A protein surface that mixes charged side chains, greasy patches and exposed backbone is awkward to bind, because each polar group buried at the interface gives up water and needs a partner in return. The target here, SH2 domain-containing adapter protein F, presented such a surface to a nanobody. Every structure and outcome described below was computed, and none was measured in an experiment.

Target sequence: MGGLDSEGPGRDVLFLSLILSWYHGAISRTDAENLLRLCKEASYLVRNSETSKNDFSLSLKSSQGFMHMKLSRTKEHKYVLGQNSPPFSSVPEIVHHYASRKLPIKGAEHMSLLYPVAIRTL

Starting nanobody: QVQLQESGGGLVQPGGSLRLSCAASGRTFSIYAMGWFRQAPGKGREFVASIDWLIGDTDYTDSVKGRFTISRDNAKNTMYLQMNNLKPEDTATYYCARSEYFELSRDVREYAHWGQGTQVTVSS

The two are predicted to dock like this:
Amino acid sequence: MGGLDSEGPGRDVLFLSLILSWYHGAISRTDAENLLRLCKEASYLVRNSETSKNDFSLSLKSSQGFMHMKLSRTKEHKYVLGQNSPPFSSVPEIVHHYASRKLPIKGAEHMSLLYPVAIRTL
Amino acid sequence: QVQLQESGGGLVQPGGSLRLSCAASGRTFSIYAMGWFRQAPGKGREFVASIDWLIGDTDYTDSVKGRFTISRDNAKNTMYLQMNNLKPEDTATYYCARSEYFELSRDVREYAHWGQGTQVTVSS
């Protein structure tokens, strides 16, 4: 599994491990919804944006329906979730931050990113 | 696959009213934002109004505030634009659109699904 410390080259291994937990790459919005359909509320995944090369999409199951939110890169090379989050250095930092905090979403402030949908199926 | 169909456009005199409808076809359990955009001849598409499907928040461009009202009917999967006190400058093709994302946006690039448009003409 590699090192888990916060120094230098070890960050790449840790970062990849976090990405593999919930990152699905180039799957479509429909594919994401099909995966989430059988999951419980607060299940989520991250995928590539279908409309922007440098952005990602966060797909989330709520009791009211599937929600898709923009993960956009700023001019300062930071990442923002939707329109109301502070900027973060990476998408994994966003996912980690909102695993234990309420999402910055009107109408869904009771939710967090609780249950990653893993790509691995061994 | 989502398809959007606008209706309700026409010719009306200044001060008149029209109600546009946008019927969305196809089943979806997604929560999303929808919007109205308009395009006058020789110009780009401009934002008119938007509404979200979760809490019903709305946003309007300044030139239509107080005259236009966006609304939705979740049971019919239909969005409406009530346009009152119409002015010649409201003349345009009106398009409904659905965002790829939950949150409201004025940015045309965030809308991936578009109707074919309905013409609104305001003239005496």

Residues are numbered sequentially along each chain, not by an antibody scheme. At the start, the nanobody's CDR1 made backbone hydrogen bonds with target F66, CDR2 lay against the target loop around K106, and CDR3 ran along target M67 to K70 and on to Q83. All edits were in the nanobody, and each mutant was compared with its parent, the best design up to that point.

Y101R, in CDR3, sharply decreased predicted affinity. The tyrosine had hydrogen-bonded to target S49 and rested against target H68, M69 and K70. The mutant could not be placed reliably, so its contacts are unknown, but trading a ring for a positive charge beside a lysine was plausibly unfavorable. The parent was kept.

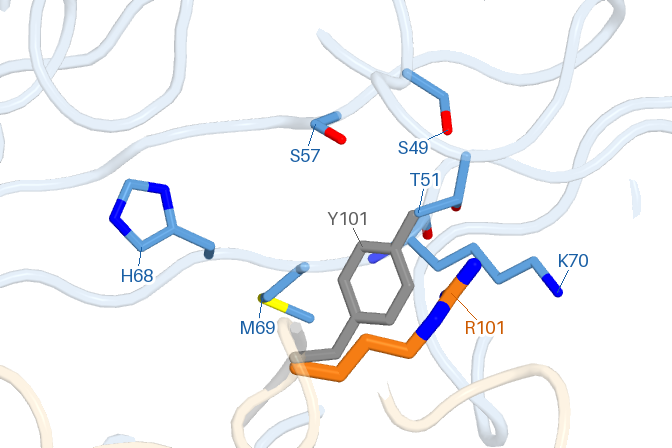
Y101R laid onto the parent's pose near target S49, H68, M69 and K70, with the old side chain gray, the new one orange and target residues blue. These views use one predicted model apiece and draw its polar contacts as dashes; the discussion ignores those that don't recur across predictions.

F29S, in CDR1, increased predicted affinity. Serine kept both the backbone hydrogen bond and the contact with target F66, so the phenyl ring appeared dispensable. In CDR3, E100 gained contact with target T51, F102 with target K106 and E103 with target I105. The smaller residue may have let the loops settle closer, and this mutant became the parent.

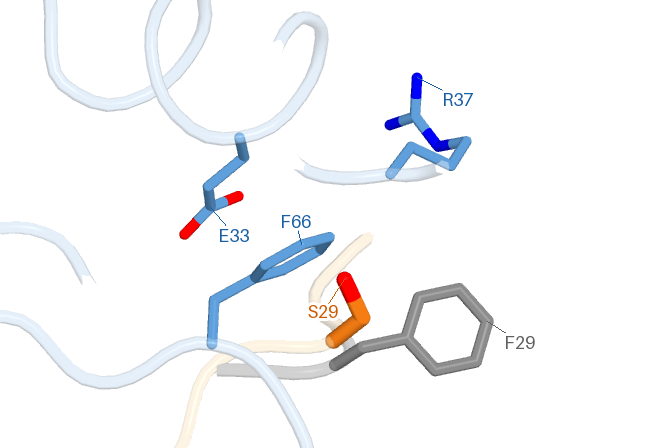
F29S with target E33, R37 and F66.

Together, S30Y, L54E and Y101E came out far behind in the prediction. In the parent, S30 had hydrogen-bonded to target R29 and E33, L54 had touched target Q64 and G107, and Y101 had bonded to target S49. No dependable pose emerged, and the loss could not be assigned to any one edit.

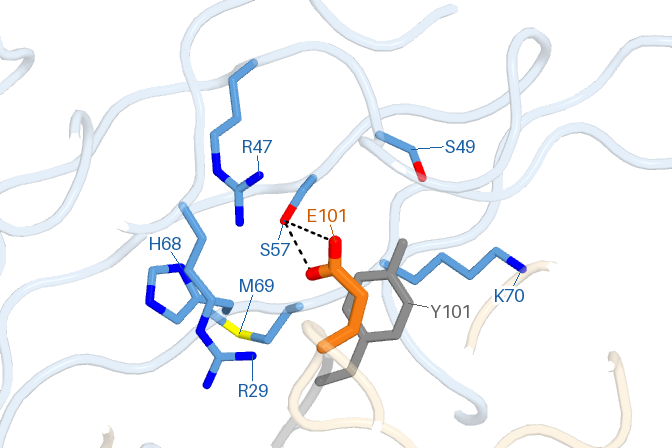
Y101E with target R29, R47, S49, S57, H68, M69 and K70.

The combination of D57Y, Y101F and F102L left predicted affinity essentially unchanged. Y57 still touched target K106 but could not form the aspartate's salt bridge. F101, lacking a hydroxyl, lost the bond to target S49 while lying against target S57, M69 and K70. L102 kept the backbone bond to target H68 and contact with I105, but no longer reached M67 or K106. Either these changes mattered little or they offset one another, and the parent stayed.

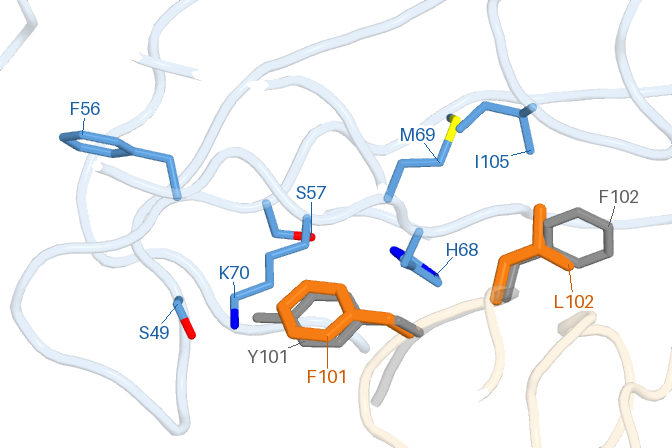
Y101F and F102L with target S49, S57, H68, M69, K70 and I105.

Predicted affinity decreased with Y32E, D57L and F102W. E32 formed a salt bridge with target R29, which the tyrosine had only grazed, but the nanobody's E100 lost its own bridge to that arginine. L57 gave up the charge pairing with target K106. W102 gained a hydrogen bond to the target K106 backbone while losing contact with I105. The new polar bonds apparently did not cover the losses, though no edit was isolated.

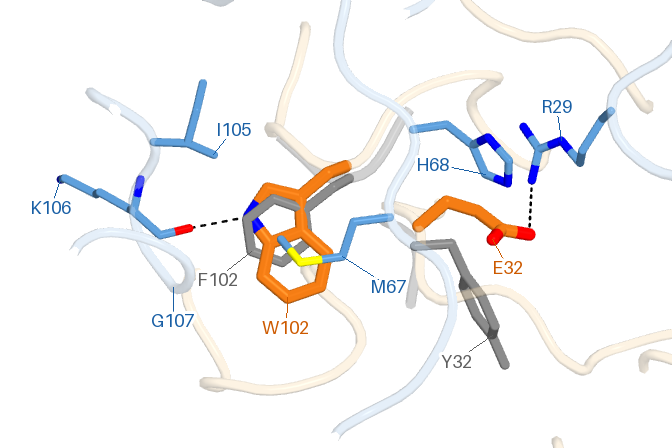
F102W and Y32E with target R29, M67, H68, I105, K106 and G107.

A mutant carrying R27H, I31M and S99R fell far behind in the prediction. Position 27 had no lasting target contact before or after, and M31 kept the isoleucine's contacts except for target G65. R99 brought a positive charge near target K70, and the backbone bond between the nanobody's F102 and target H68 disappeared. Repulsion that disturbed CDR3 is a reasonable but unproven explanation.

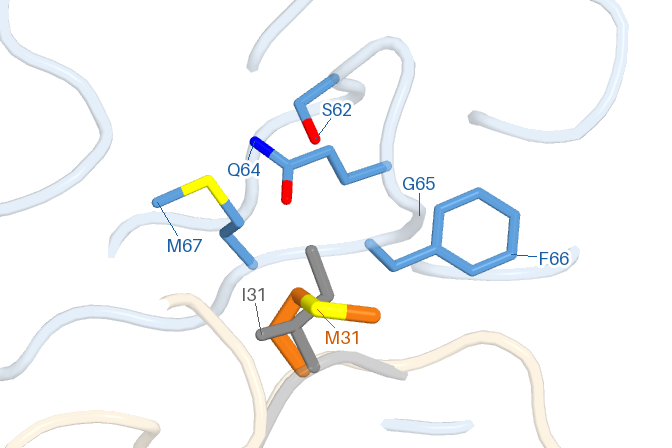
I31M with target S62, Q64, G65, F66 and M67.

Y101E on its own decreased predicted affinity. Glutamate hydrogen-bonded to target S57 in place of S49 and lay against target H68, M69 and K70, yet formed no salt bridge with the lysine. The nanobody's E103 also lost contact with target I105. Since both charges had now fared poorly at position 101, this spot seemed to prefer an uncharged ring.

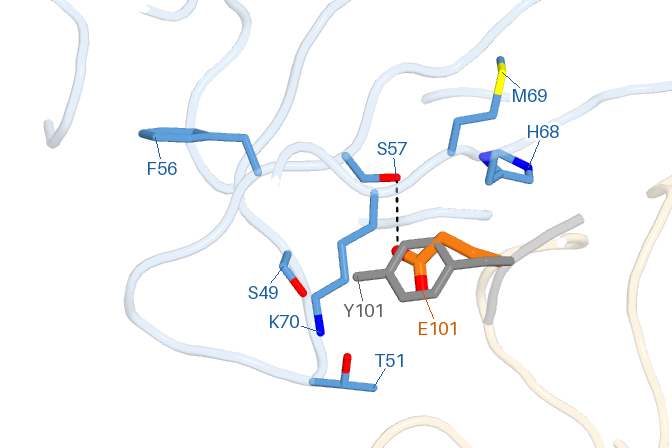
Y101E with target S49, T51, S57, H68, M69 and K70.

I31L, Y101W and F102Y together came out ahead in the prediction. L31 reproduced the isoleucine's contacts with target Q64 through M67. W101 gave up the bond to target S49 but spread across target S57, H68, M69 and K70. Y102 kept everything the phenylalanine had and added a hydrogen bond to the target K106 backbone. Broader ring contact and a well-placed hydroxyl may have helped, although the credit belongs to the set. All three edits were carried forward.

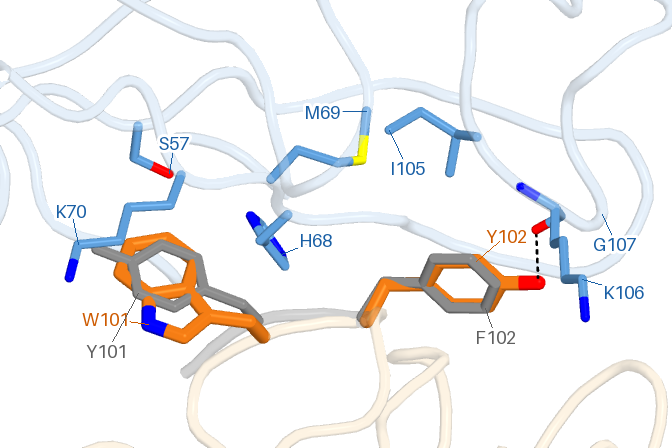
Y101W and F102Y with target S57, H68, M69, K70, I105, K106 and G107.

L104I made no appreciable difference to predicted affinity. This CDR3 residue hydrogen-bonded to target Q83 through its backbone, which isoleucine did just as leucine had. The edit was not adopted.

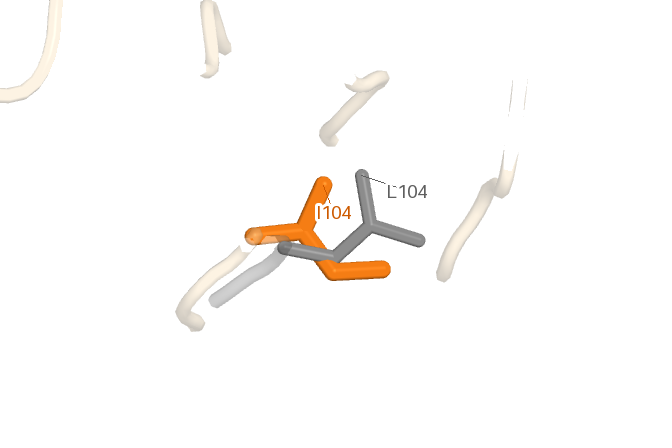
L104I, with no target residue close enough to be drawn.

With L104M, the prediction was again level with the parent. The backbone bond to target Q83 survived, while the nanobody's L54 slipped away from target G107. The exact shape of a nonpolar side chain at 104 seemed to matter little, and leucine remained.

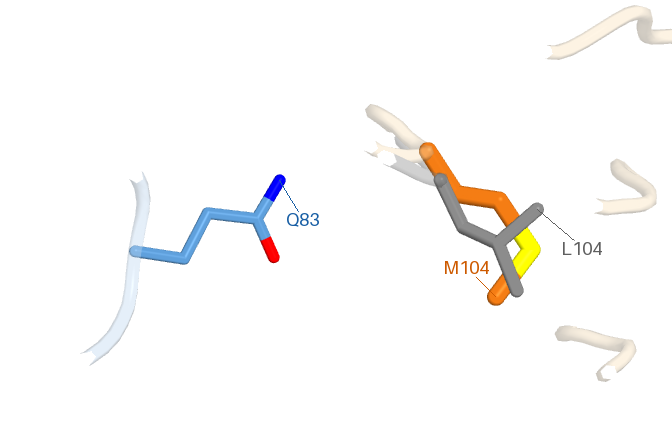
L104M with target Q83.

E103S, S105T and E110W brought a large decrease in predicted affinity. E103 had lain against target G82, Q83 and I105 and bonded to the Q83 backbone, the nanobody's S105 had only brushed target Q83, and E110 had formed a salt bridge with target K70. The mutant's placement was too uncertain to interpret. Removing both acids may have cost CDR3 its hold, but their separate contributions were unresolved.

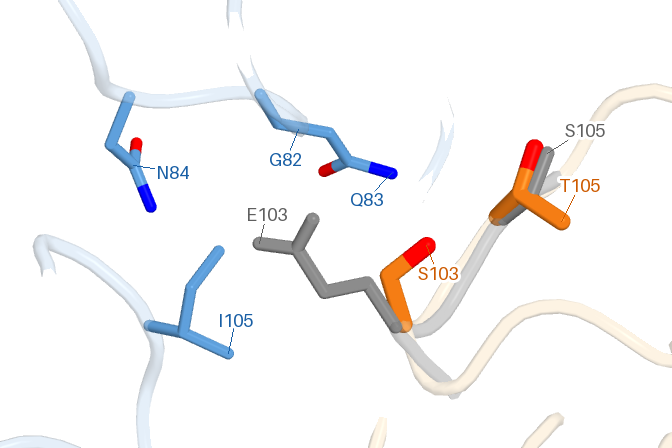
E103S and S105T laid onto the parent's pose near target G82, Q83, N84 and I105.

L54I, in CDR2, came out behind in the prediction. Isoleucine still touched target Q64 but lost target G107, and the nanobody's Y102 lost its close fit against target K106. Branching nearer the backbone may have suited this spot less well. The G107 contact alone is an unlikely explanation, since L104M had shed it at no evident cost.

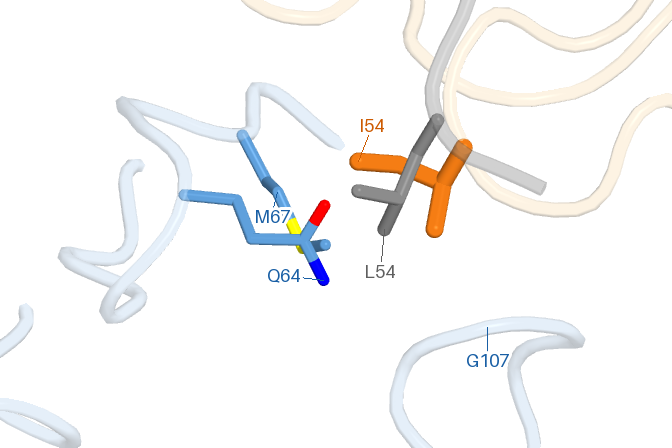
L54I with target Q64, M67 and G107.

Predicted affinity dropped steeply with Y102R. Arginine preserved the hydrogen bonds to the backbones of target H68 and K106, but touched M69 in place of M67, I105 and K106. The nanobody's E103 also lost its bond to target Q83 and its contact with I105. Hydrogen bonds were apparently not enough here, and a charged chain was probably a poor cover for this largely nonpolar patch.

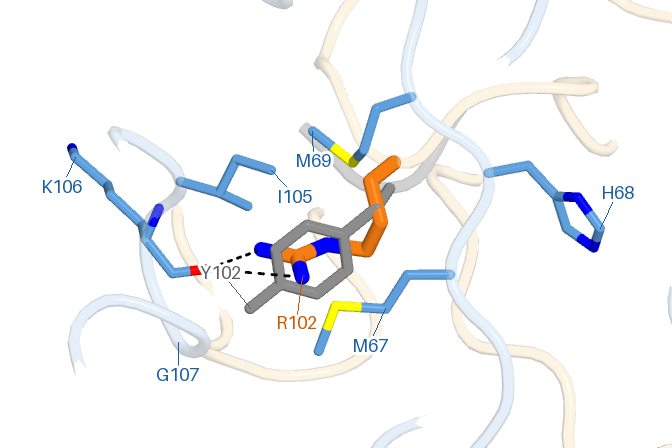
Y102R with target M67, H68, M69, I105, K106 and G107.

S29D, I55V and E103Y, made together, decreased predicted affinity. D29 kept its hold on target F66 and added a salt bridge with target R37. The shorter V55, however, lost target K106 and scarcely reached G107. Y103 gained contact with target K70 but lost target I105 and the bond to the Q83 backbone. Once again, a new salt bridge did not guarantee a better design.

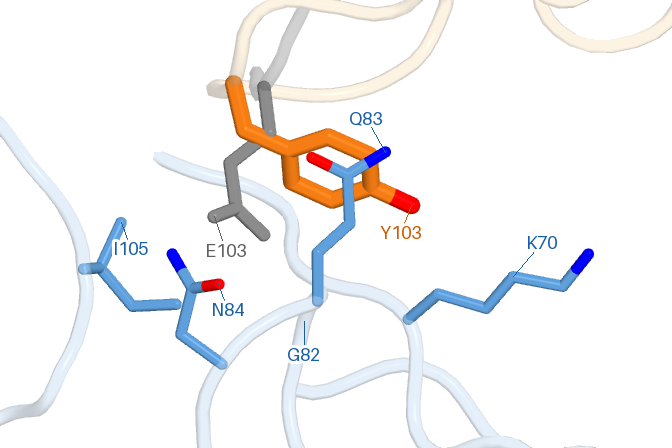
E103Y with target K70, G82, Q83, N84 and I105.

E100R, in CDR3, came out ahead in the prediction. The glutamate had formed a salt bridge with target R29. Arginine gave that up, kept the backbone hydrogen bond to R29 and gained contact with target T51. These contacts do not fully explain the gain, though an exposed salt bridge can be worth little when water competes for both charges. This mutant became the parent.

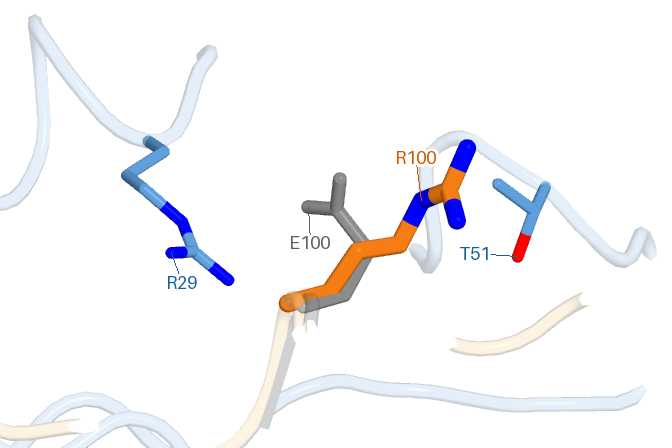
E100R with target R29 and T51.

L104N caused a large decrease in predicted affinity. Leucine had supplied a backbone bond to target Q83, and the mutant yielded no trustworthy pose. Because isoleucine and methionine had been tolerated in the previous parent, a nonpolar side chain here may support the shape of CDR3, something the target contacts alone would not reveal.

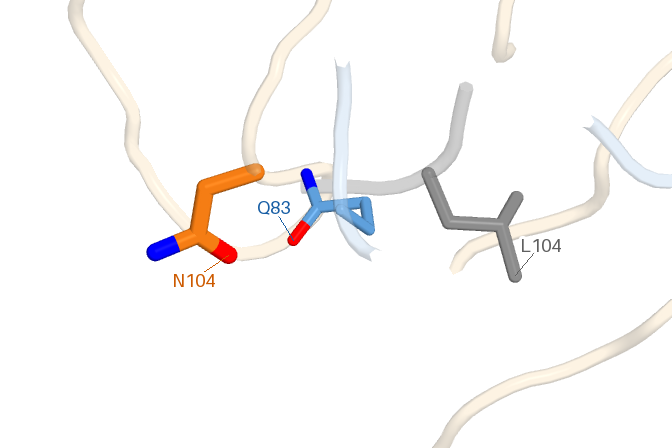
L104N laid onto the parent's pose near target Q83.

The prediction put L54N, L104I and E110D far behind the parent. These edits touched the residues that met target Q64 and G107, Q83, and K70, respectively, and the model could not settle on a binding position. L104I had earlier been neutral, so suspicion fell on the polar residue at 54 or the shortened acid at 110, without distinguishing them.

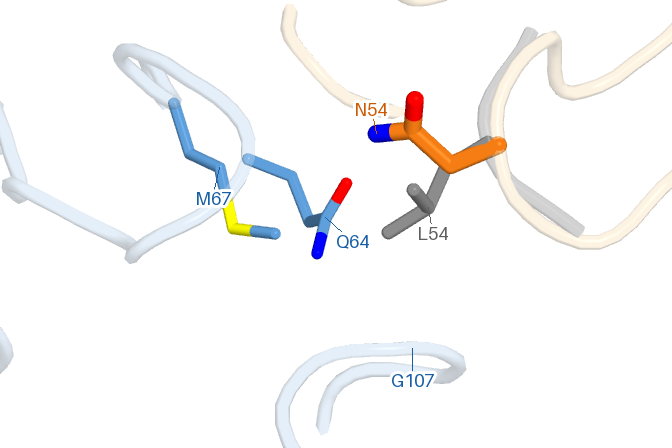
L54N laid onto the parent's pose near target Q64, M67 and G107.

The best design overall was the E100R mutant, which also carried F29S, I31L, Y101W and F102Y. Its predicted affinity was far above that of the starting nanobody, and its interface was modelled with confidence.

Final nanobody: QVQLQESGGGLVQPGGSLRLSCAASGRTSSLYAMGWFRQAPGKGREFVASIDWLIGDTDYTDSVKGRFTISRDNAKNTMYLQMNNLKPEDTATYYCARSRWYELSRDVREYAHWGQGTQVTVSS

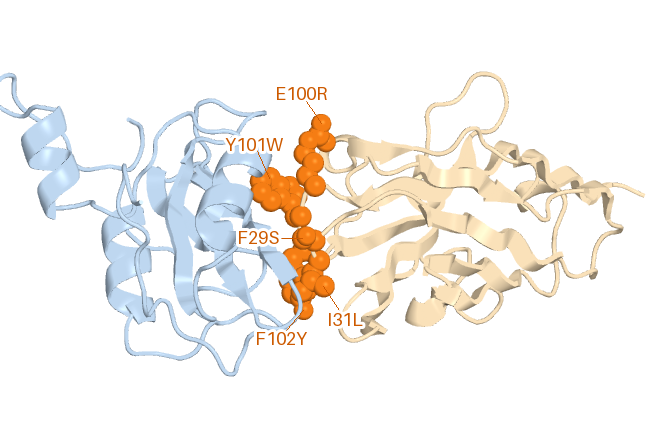
The whole final complex, with the target pale blue, the nanobody pale orange and side chains that differ from the start as orange spheres.

For this target, the predictions favored backbone pairing with target F66 and H68, surrounded by well-fitted, mostly uncharged side chains. At nanobody position 101 they favored an aromatic ring across target H68 to K70, and at 102 a residue covering target M67 and I105, with tryptophan and tyrosine the best pair tried. Serine was preferred to phenylalanine at 29, arginine to glutamate at 100, and leucine to isoleucine at 54, while 104 accepted several nonpolar residues. The best design also held leucine at 31 and retained D57 by target K106, E103 by target Q83 and E110 by target K70, although none of these was tested alone. The predictions argued against either charge at 101, arginine at 102 and asparagine at 104, and against judging an edit by its salt bridges alone.